Researcher: What are the two sequences? The target is a Type VI secretion protein from Burkholderiales, possibly just one domain of it: MNRTNNFFFRWVAAVLLLTQLAACGSLLPKGTRVDWSEFTLSAAPGANQNSPVAVDVVMVLDDTMLARITELTAAKWFGARADLQKTFPQSLSYLSWELVPGQTIRVPSSAFGSQRVAAVLVFANYTTPGANRVRVEDLKGAVVARFDVQSFDVSTTR
And the starting minibinder, 66 residues long: MKKATLYILPKDPEKRSQRKPEEITVEEAEEILAAARAAGHELEETENGVLFAELEYRPYVNYHEA

Structure prediction before any mutation:
Amino acid sequence: MNRTNNFFFRWVAAVLLLTQLAACGSLLPKGTRVDWSEFTLSAAPGANQNSPVAVDVVMVLDDTMLARITELTAAKWFGARADLQKTFPQSLSYLSWELVPGQTIRVPSSAFGSQRVAAVLVFANYTTPGANRVRVEDLKGAVVARFDVQSFDVSTTR
Amino acid sequence: MKKATLYILPKDPEKRSQRKPEEITVEEAEEILAAARAAGHELEETENGVLFAELEYRPYVNYHEA
Repeated sequence: MNRTNNFFFRWVAAVLLLTQLAACGSLLPKGTRVDWSEFTLSAAPGANQNSPVAVDVVMVLDDTMLARITELTAAKWFGARADLQKTFPQSLSYLSWELVPGQTIRVPSSAFGSQRVAAVLVFANYTTPGANRVRVEDLKGAVVARFDVQSFDVSTTR
Repeated sequence: MKKATLYILPKDPEKRSQRKPEEITVEEAEEILAAARAAGHELEETENGVLFAELEYRPYVNYHEA
């Protein structure tokens, strides 16, 4: 019966080791790496009813933050962003621009870093009511955000 | 009838201008831009206006119909 005790202790040790590896899950990368070659912000001549528009590209770094902000309107995001970043500095990161009608800004990939994200959201402070939020589904290739009179969209090419 | 609106846009998008947009005449807009060019300011022409470059608070002159 001594072999049964040794096998049991080895099995328990193996299970404990596996639970230690699971508890150290921070050693394994999480999320999807942002791998855009460039990100273009293109405001149409009549963008935001011919007025400037603020644009945030938000790298959401964990699923808890994503659940918190994924349904925010742009108006609520712009009102909350400073407090959210101050309170949860490791859960989100964002870059901000003010676009004028007819402006194109080409953002190099180095501006986004090599971050792993749960999602990327784009918010634009349109005068027209609405969510004014787009989730960027493809994290590779060249991205173009096009800001039109009352709405915007984001598309990618590879 | 063509008009202009003068915006003051913070270079830092985290900040907001303390000045409301101001409607101005096309003549006033042209005087502002001529003075800026004479003073050597760097200007970025857009389809609908002129944006000042590299100031902490960037004037933007926007031309539009009345």

Modeller: Every structure and binding effect we discuss is a computational prediction, not a laboratory measurement.

Researcher: Where on the target does the binder sit?

Modeller: On a mostly strand-and-loop surface. The target's loops offer Pro45, Asn50, Ser51, Pro52, Val100 and Pro101, its strands offer Tyr94, Ser96, Trp97, Glu98, Gly102 and Gln103, and a helix adds Arg81 and Gln85. In the starting model, binder Tyr7, Leu9 and Tyr60 cover Pro52, with Leu9 also meeting Glu98 and Tyr60 reaching Val100 and Pro101. Binder Asn48 and Asn62 hydrogen-bond at Pro45 and Asn50. Pro13 lies against Ser96 and Trp97, and its backbone bonds to Arg81.

Researcher: Rank Glu14Tyr/Asn48Met/Tyr60Ile/Asn62Tyr against the starting design: which binds the target more strongly?

Modeller: The starting design is predicted to bind more strongly, so it stays the reference. Glu14 hydrogen-bonds to target Tyr94, and Asn48 bonds to Asn50 and the backbone of Pro45. The variant has no reliable modelled placement. One likely factor is that methionine cannot replace asparagine's hydrogen bonds, but the four mutations can't be separated.

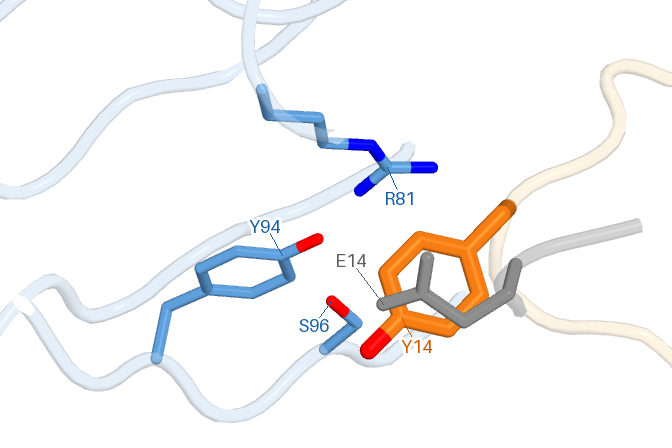
Glu14Tyr near target Arg81, Tyr94 and Ser96, with the old side chain gray, the new one orange and the target's residues blue. These views use one predicted model apiece and draw its polar contacts as dashes; only those that persist from model to model count as bonds in the text.

Researcher: True or false: Thr46Asp/Tyr63Leu would boost the binder's affinity for the target.

Modeller: False; predicted affinity goes down, and the starting design remains the best so far. Thr46, on a binder strand, rests against target Val100, while Tyr63 only brushes Asn50. The variant's pose is uncertain. Aspartate probably suits this spot poorly, since it brings a charge to a nonpolar neighbour.

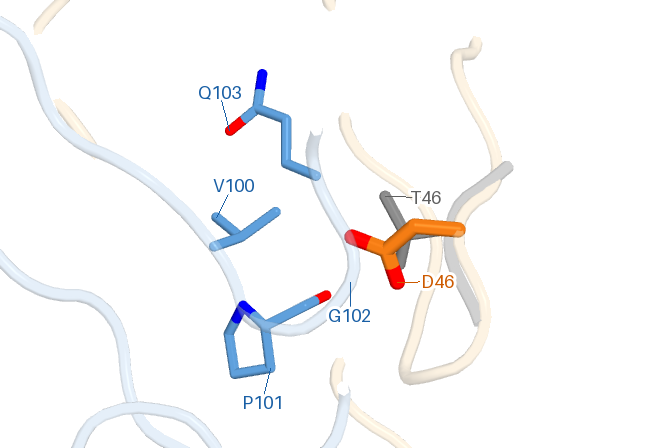
Thr46Asp laid onto the earlier design's pose, near target Val100, Pro101, Gly102 and Gln103.

Researcher: Does Leu9Phe/Arg16Trp/Asn48Ser/Tyr60Leu weaken the interaction between the binder and the target?

Modeller: Yes, it is predicted to weaken it, and the reference is unchanged. Arg16 starts near target Arg81, a like charge, so losing it might have looked harmless. But Tyr60 is also replaced, and leucine lacks the aromatic ring that covers Pro52, Val100 and Pro101. That may contribute, though the new contacts can't be modelled with confidence.

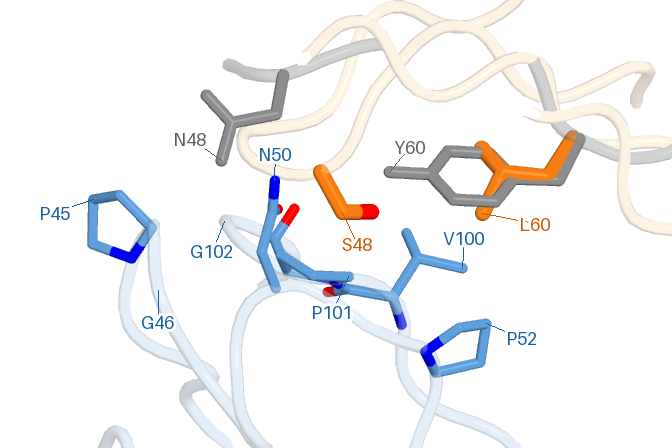
Asn48Ser and Tyr60Leu laid onto the earlier design's pose, near target Pro45, Asn50, Pro52 and Val100.

Researcher: Is Leu9Met/Tyr63Phe an upgrade?

Modeller: No, a predicted downgrade; the starting design still leads. Leu9 sits on the first binder strand against target Pro52 and Glu98, and Tyr63 lies at the edge near Asn50. Both replacements are fairly conservative, and no dependable pose emerges for the variant. The contacts don't explain the loss.

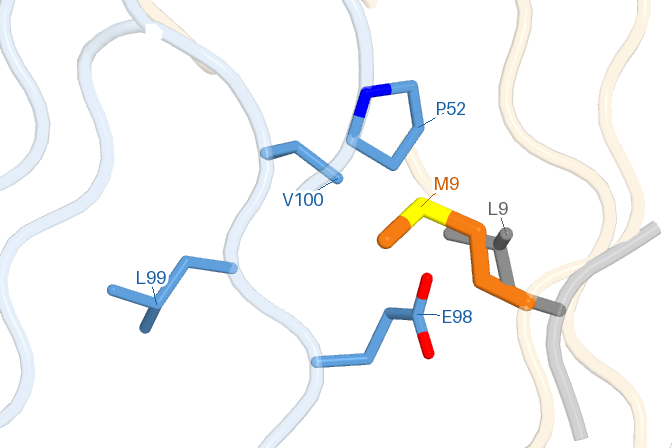
Leu9Met laid onto the earlier design's pose, near target Pro52, Glu98, Leu99 and Val100.

Researcher: Label the Tyr7Val/Glu14Leu/Asn48Gln/Asn62Phe variant as gain, loss or neutral with respect to binding.

Modeller: Loss, by prediction, so nothing carries forward. Tyr7 lies on target Pro52, Glu14 bonds to Tyr94, and Asn48 and Asn62 both bond to Asn50. How the variant would sit is unclear. Phenylalanine at 62 has no polar group to offer Asn50, which plausibly hurts, but it is one change among four.

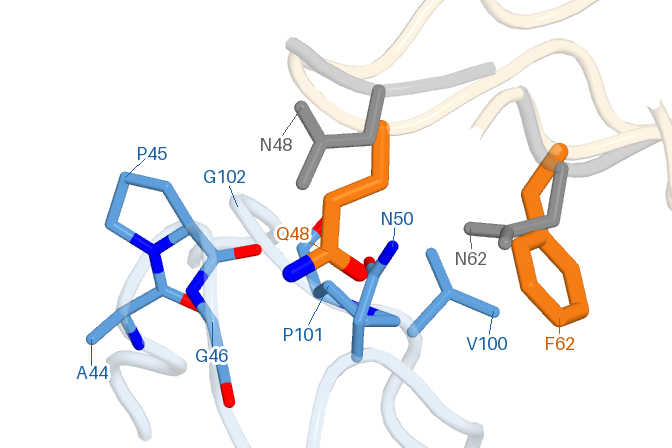
Asn48Gln and Asn62Phe laid onto the earlier design's pose, near target Pro45, Asn50, Val100 and Pro101.

Researcher: Assume Tyr60Pro/Asn62Asp were introduced. Is binding to the target predicted to drop?

Modeller: Yes, predicted to drop, leaving the starting design as the reference. Both residues sit on the last binder strand, Tyr60 over Pro52, Val100 and Pro101, and Asn62 bonded to Asn50. Proline takes away the broad aromatic ring at 60, a probable cost. The model gives no trustworthy new contacts, and aspartate's share is unknown.

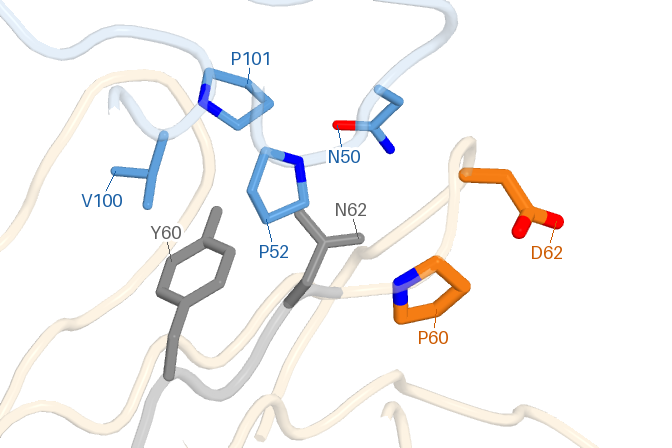
Tyr60Pro and Asn62Asp laid onto the earlier design's pose, near target Asn50, Pro52, Val100 and Pro101.

Researcher: Rank Glu14Gln/Thr46Leu against the best design so far: which binds the target more strongly?

Modeller: The variant, by a large predicted margin, so it becomes the best design so far. Gln14 loses the hydrogen bond to Tyr94 and touches Tyr94 and Ser96 only lightly. Leu46 makes light contact with Val100, Pro101, Gly102 and Gln103, where Thr46 met Val100 alone. Asn62 now bonds to the backbone of Asn50, and Tyr63's backbone bonds to Asn50, while Pro13's bond to Arg81 disappears. Leucine's larger nonpolar side chain may help, but the two mutations aren't separated.

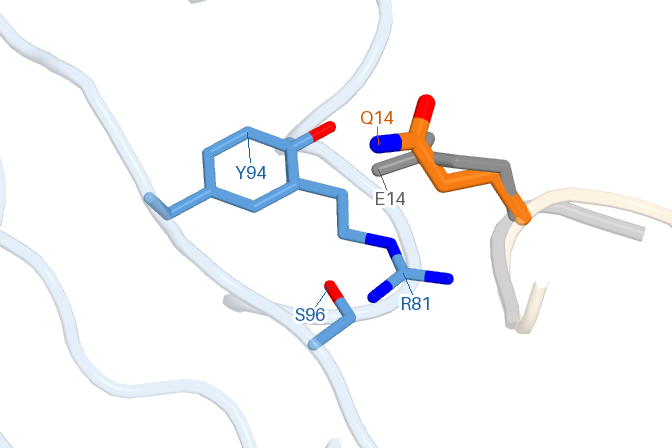
Glu14Gln near target Arg81, Tyr94 and Ser96.

Researcher: True or false: Tyr7Phe/Arg16Ser/Glu22Arg/Ala53Ser would boost the binder's affinity for the target.

Modeller: True, predicted affinity goes up again, and these four mutations carry forward. Phe7 keeps an aromatic ring on Pro52 and also meets Ser51. Positions 16, 22 and 53 have no steady target contact before or after. Elsewhere, Pro13's backbone bond to Arg81 returns and Arg58's side chain bonds to the backbone of Glu98, while the backbone-linked bonds of Asn62 and Tyr63 at Asn50 are lost. Phe7's wider contact is a possible contributor, not a proven one.

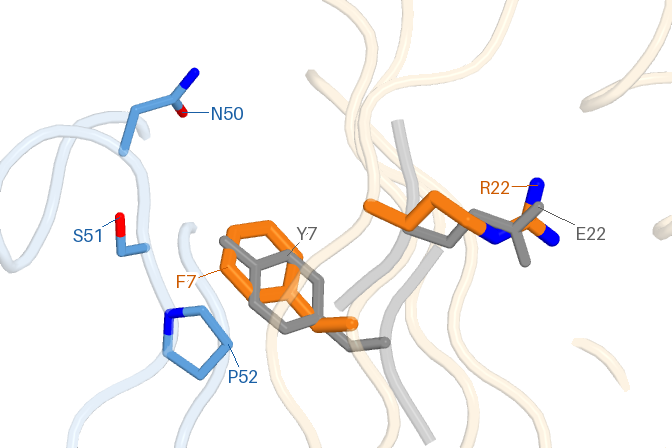
Tyr7Phe and Glu22Arg, with target Asn50, Ser51 and Pro52.

Researcher: Does Glu44Leu/Leu46Ser/Leu51Asn/Tyr60Val weaken the interaction between the binder and the target?

Modeller: Yes, and the predicted loss is large; the previous winner stays in place. Leu46, Leu51 and Tyr60 all meet target Val100, while Glu44 lies lightly against Gln103. The variant's position on the target can't be settled. Swapping two leucines for small or polar side chains probably strips nonpolar cover from Val100.

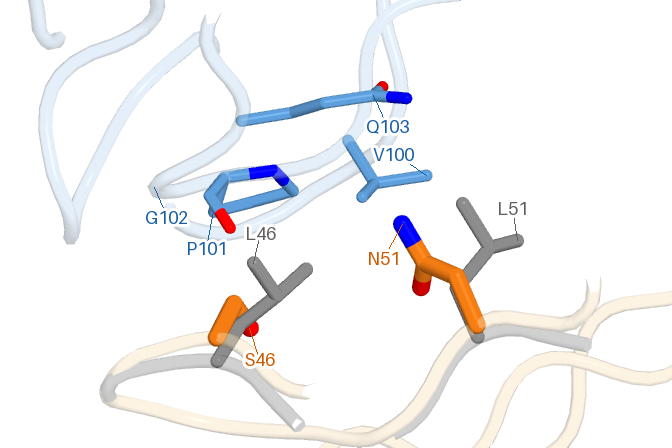
Leu46Ser and Leu51Asn laid onto the earlier design's pose, near target Val100, Pro101, Gly102 and Gln103.

Researcher: Is Phe7Asp/Leu9Met/Pro13Gln/Lys15Gln an upgrade?

Modeller: No, a severe downgrade in the predictions, and the best design so far is unchanged. Phe7 covers Ser51 and Pro52, Leu9 meets Pro52 and Glu98, Pro13 rests on Ser96 and Trp97, and Lys15 lightly touches Arg81. No firm pose is available for the variant. Putting a charged aspartate where an aromatic ring met Pro52 is a likely problem, though not an isolated one.

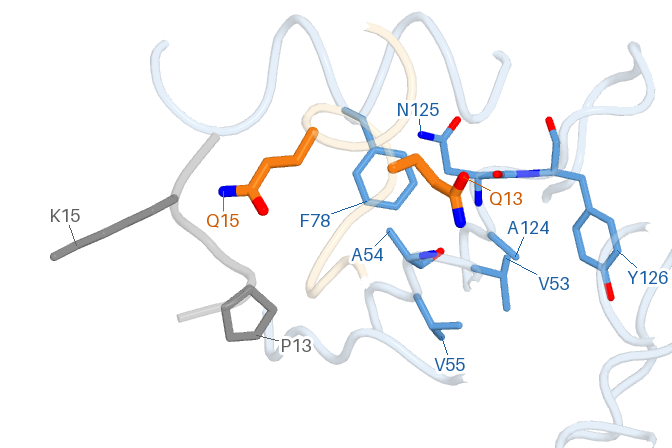
Pro13Gln and Lys15Gln laid onto the earlier design's pose, with target Val53, Phe78 and Asn125 among the residues drawn.

Researcher: Label the Pro10Lys/Gln14Met variant as gain, loss or neutral with respect to binding.

Modeller: Loss, and a large one by prediction, so Pro10 and Gln14 stay. Here the new contacts are clear. Lys10 still grazes Glu98, much as Pro10 did. Gln14 had been lying on Tyr94 and bonding to its backbone, whereas Met14 lies on Arg81 instead. Pro13 also loses Trp97. Leaving Tyr94 for a charged arginine seems a poor trade for methionine.

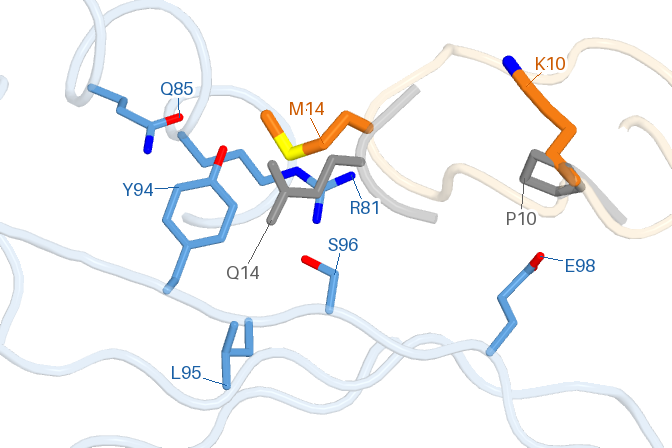
Gln14Met and Pro10Lys near target Arg81, Tyr94, Ser96 and Glu98.

Researcher: Assume Pro10Arg/Leu46Lys/Leu51Tyr/Asn62Phe were introduced. Is binding to the target predicted to drop?

Modeller: Yes, predicted to drop sharply, and none of it is kept. Pro10 lies near Glu98, Leu46 and Leu51 near Val100, and Asn62 bonds to Asn50. The model can't place the variant securely. Lysine at 46 would bring a positive charge to the nonpolar Val100 and Pro101 area, which may explain part of the drop.

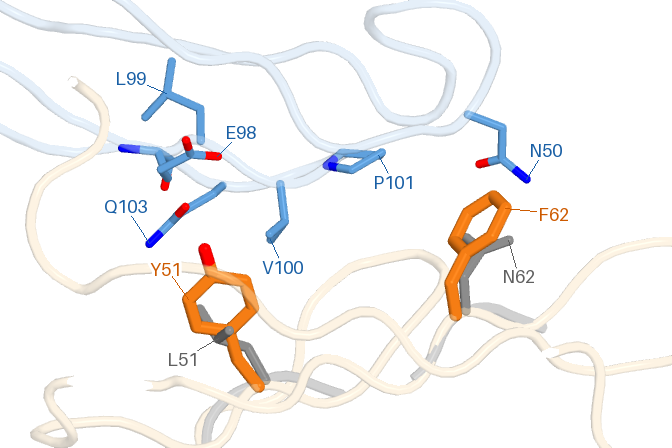
Asn62Phe and Leu51Tyr laid onto the earlier design's pose, near target Asn50, Glu98, Val100 and Pro101.

Researcher: Rank Leu46Gln/Asn62Gln against the best design so far: which binds the target more strongly?

Modeller: The reference is predicted to bind far more strongly, so it holds its place. Leu46 spreads lightly over Val100, Pro101, Gly102 and Gln103, and Asn62 bonds to Asn50. Contacts for the replacements are unresolved. Glutamine at 46 is polar where leucine was nonpolar, a plausible weakness; at 62 it keeps the same chemical group on a longer chain, and its effect can't be singled out.

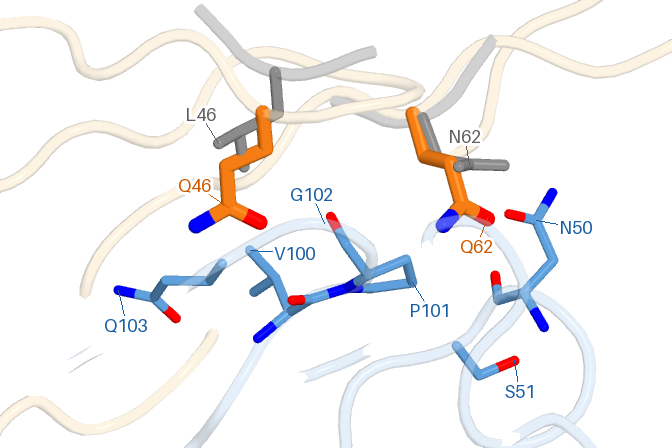
Leu46Gln and Asn62Gln laid onto the earlier design's pose, near target Asn50, Val100, Pro101 and Gln103.

Researcher: True or false: Leu9Lys/Pro13Lys/Gln18His/Glu44Met would boost the binder's affinity for the target.

Modeller: False; predicted affinity falls a long way, and the reference stands. Leu9 contacts Pro52 and Glu98, Pro13 contacts Ser96 and Trp97 and bonds to Arg81 through its backbone, and Glu44 is near Gln103. Gln18 has no steady contact. The variant's interface is too uncertain to read. Lysine at 13 would place a positive charge near Arg81, a probable penalty.

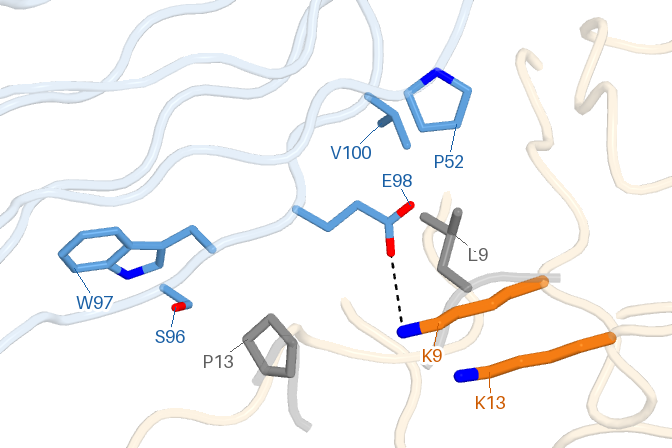
Leu9Lys and Pro13Lys near target Pro52, Ser96, Trp97 and Glu98.

Researcher: Does Pro10Leu/Pro13Ile/Glu47Asp/Leu51Gly weaken the interaction between the binder and the target?

Modeller: Yes, it is predicted to weaken it greatly, and the best design so far keeps all four original residues. Pro10 lies by Glu98, Pro13 by Ser96 and Trp97, Glu47 against Pro45, and Leu51 against Val100. The variant yields no settled pose. Glycine has no side chain to cover Val100, so that is one reasonable suspect among the four.

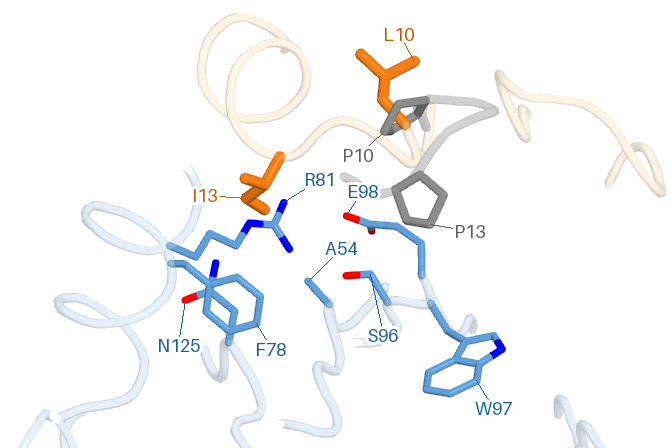
Pro13Ile and Pro10Leu laid onto the earlier design's pose, near target Arg81, Ser96, Trp97 and Glu98.

Researcher: Is Phe7Met/Leu51Met/Arg58Gln/Asn62His an upgrade?

Modeller: No, the predictions make it a steep downgrade, so the reference is the same as before. Phe7 covers Ser51 and Pro52, Leu51 meets Val100, Arg58 bonds to the backbone of Glu98, and Asn62 bonds to Asn50. What replaces those contacts is unknown. Methionine is nonpolar but lacks phenylalanine's ring, which may matter against Pro52.

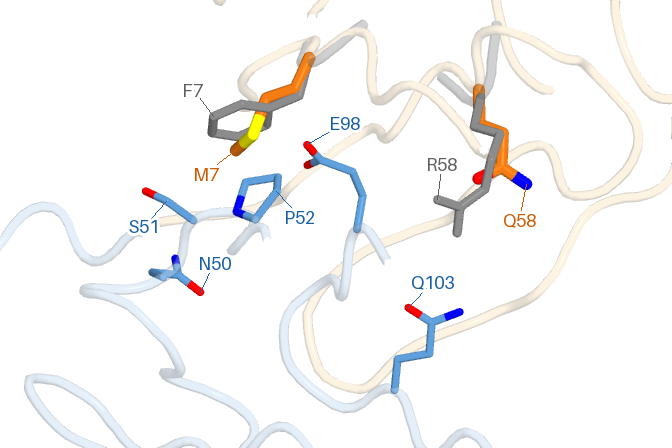
Phe7Met and Arg58Gln laid onto the earlier design's pose, near target Ser51, Pro52, Glu98 and Gln103.

Researcher: Label the Lys2Arg/Leu9Phe/Gln14Glu/Leu46Asn variant as gain, loss or neutral with respect to binding.

Modeller: Loss, again predicted to be large, and nothing is adopted. Lys2 has no steady contact, Leu9 meets Pro52 and Glu98, Gln14 lies on Tyr94 and bonds to its backbone, and Leu46 lies near Val100 and Pro101. The variant can't be positioned reliably. Polar asparagine at 46 probably gives up nonpolar contact, while the effect of restoring Glu14 stays hidden in the combination.

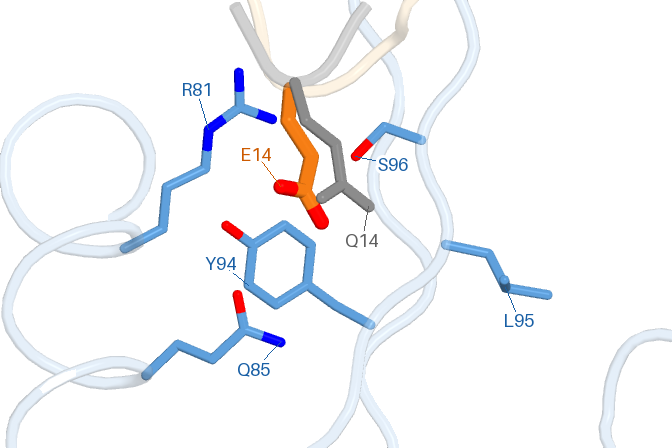
Gln14Glu laid onto the earlier design's pose, near target Arg81, Gln85, Tyr94 and Ser96.

Researcher: Assume Phe7Ile/Leu46Tyr were introduced. Is binding to the target predicted to drop?

Modeller: Yes, predicted to drop, and Phe7 and Leu46 remain. The modelled contacts are mixed: Tyr46 presses more firmly on Val100, Gly102 and Gln103, and Asn48, Asn62 and Tyr63 gain contacts at Asn50. Ile7, however, keeps Pro52 but loses Ser51. The missing aromatic ring at 7 could outweigh the gains, but the contacts alone don't settle it.

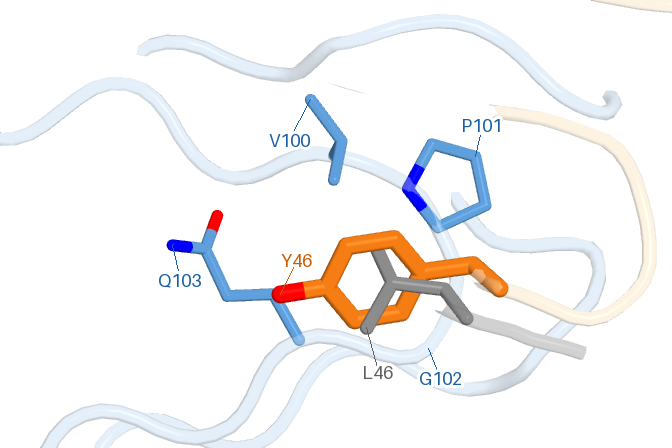
Leu46Tyr near target Val100, Pro101, Gly102 and Gln103.

Researcher: Rank Lys15Tyr/Arg58Asn against the best design so far: which binds the target more strongly?

Modeller: The variant is predicted to bind more strongly, so it becomes the best design so far. Tyr15 lightly touches Gln85, where Lys15 lightly touched Arg81. Asn58 has no steady contact, so Arg58's bond to the backbone of Glu98 is gone, as is Gln14's bond to the backbone of Tyr94. The listed contacts mostly shrink, and they don't explain the gain.

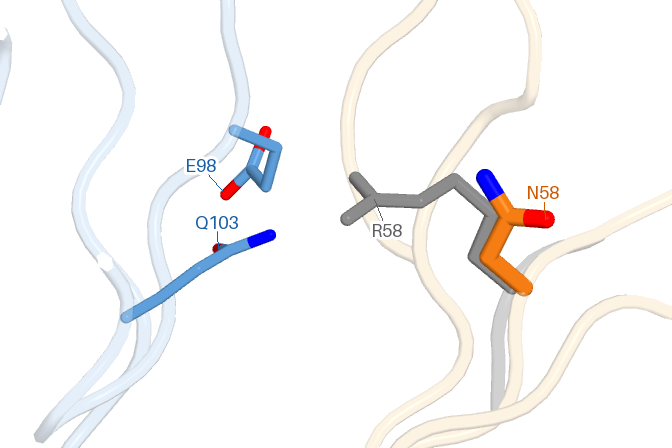
Arg58Asn near target Glu98 and Gln103.

Researcher: Which design is the overall best?

Modeller: That last one, predicted to bind far better than the starting design. It carries Tyr7Phe, Glu14Gln, Lys15Tyr, Arg16Ser, Glu22Arg, Thr46Leu, Ala53Ser and Arg58Asn: MKKATLFILPKDPQYSSQRKPREITVEEAEEILAAARAAGHELEELENGVLFSELEYNPYVNYHEA

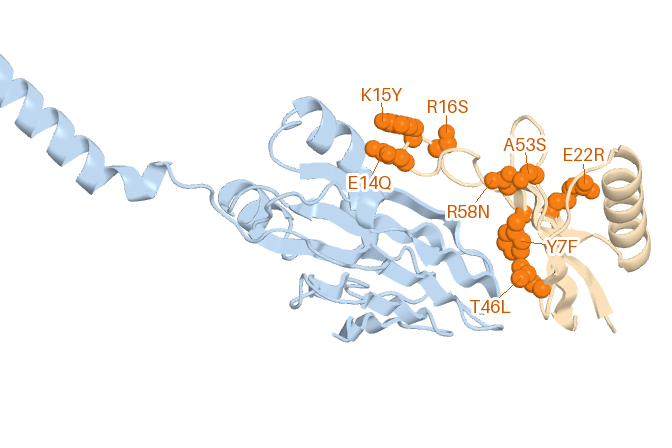
The whole final complex, with the target pale blue, the binder pale orange and the side chains that differ from the start shown as orange spheres.

Researcher: What does this target want from a binder?

Modeller: The predictions favor nonpolar cover over Pro52 and Val100, framed by a few exact polar contacts. At position 7, an aromatic ring is favored: tyrosine and phenylalanine appear in the leading designs, while valine, isoleucine, methionine and aspartate appear only in losing ones. Keep Tyr60 over Pro52, Val100 and Pro101, Leu9 by Pro52 and Glu98, and Leu51 on Val100. At 46, leucine is favored over the charged and polar choices, and tyrosine's extra contact brought no overall gain.

Researcher: And the polar positions?

Modeller: Keep Asn48 for the backbone of Pro45 and Asn62 for Asn50; even related polar side chains there came with losses. Keep Pro13 by Ser96, Trp97 and Arg81, and avoid adding positive charge beside that arginine. Neutral Gln14, lying on Tyr94, is the favored choice at 14. Every design changed at least two residues, so these are patterns, not isolated effects. The benefits of Tyr15 and Asn58 are the least explained, and whether any of these designs really binds is still unknown.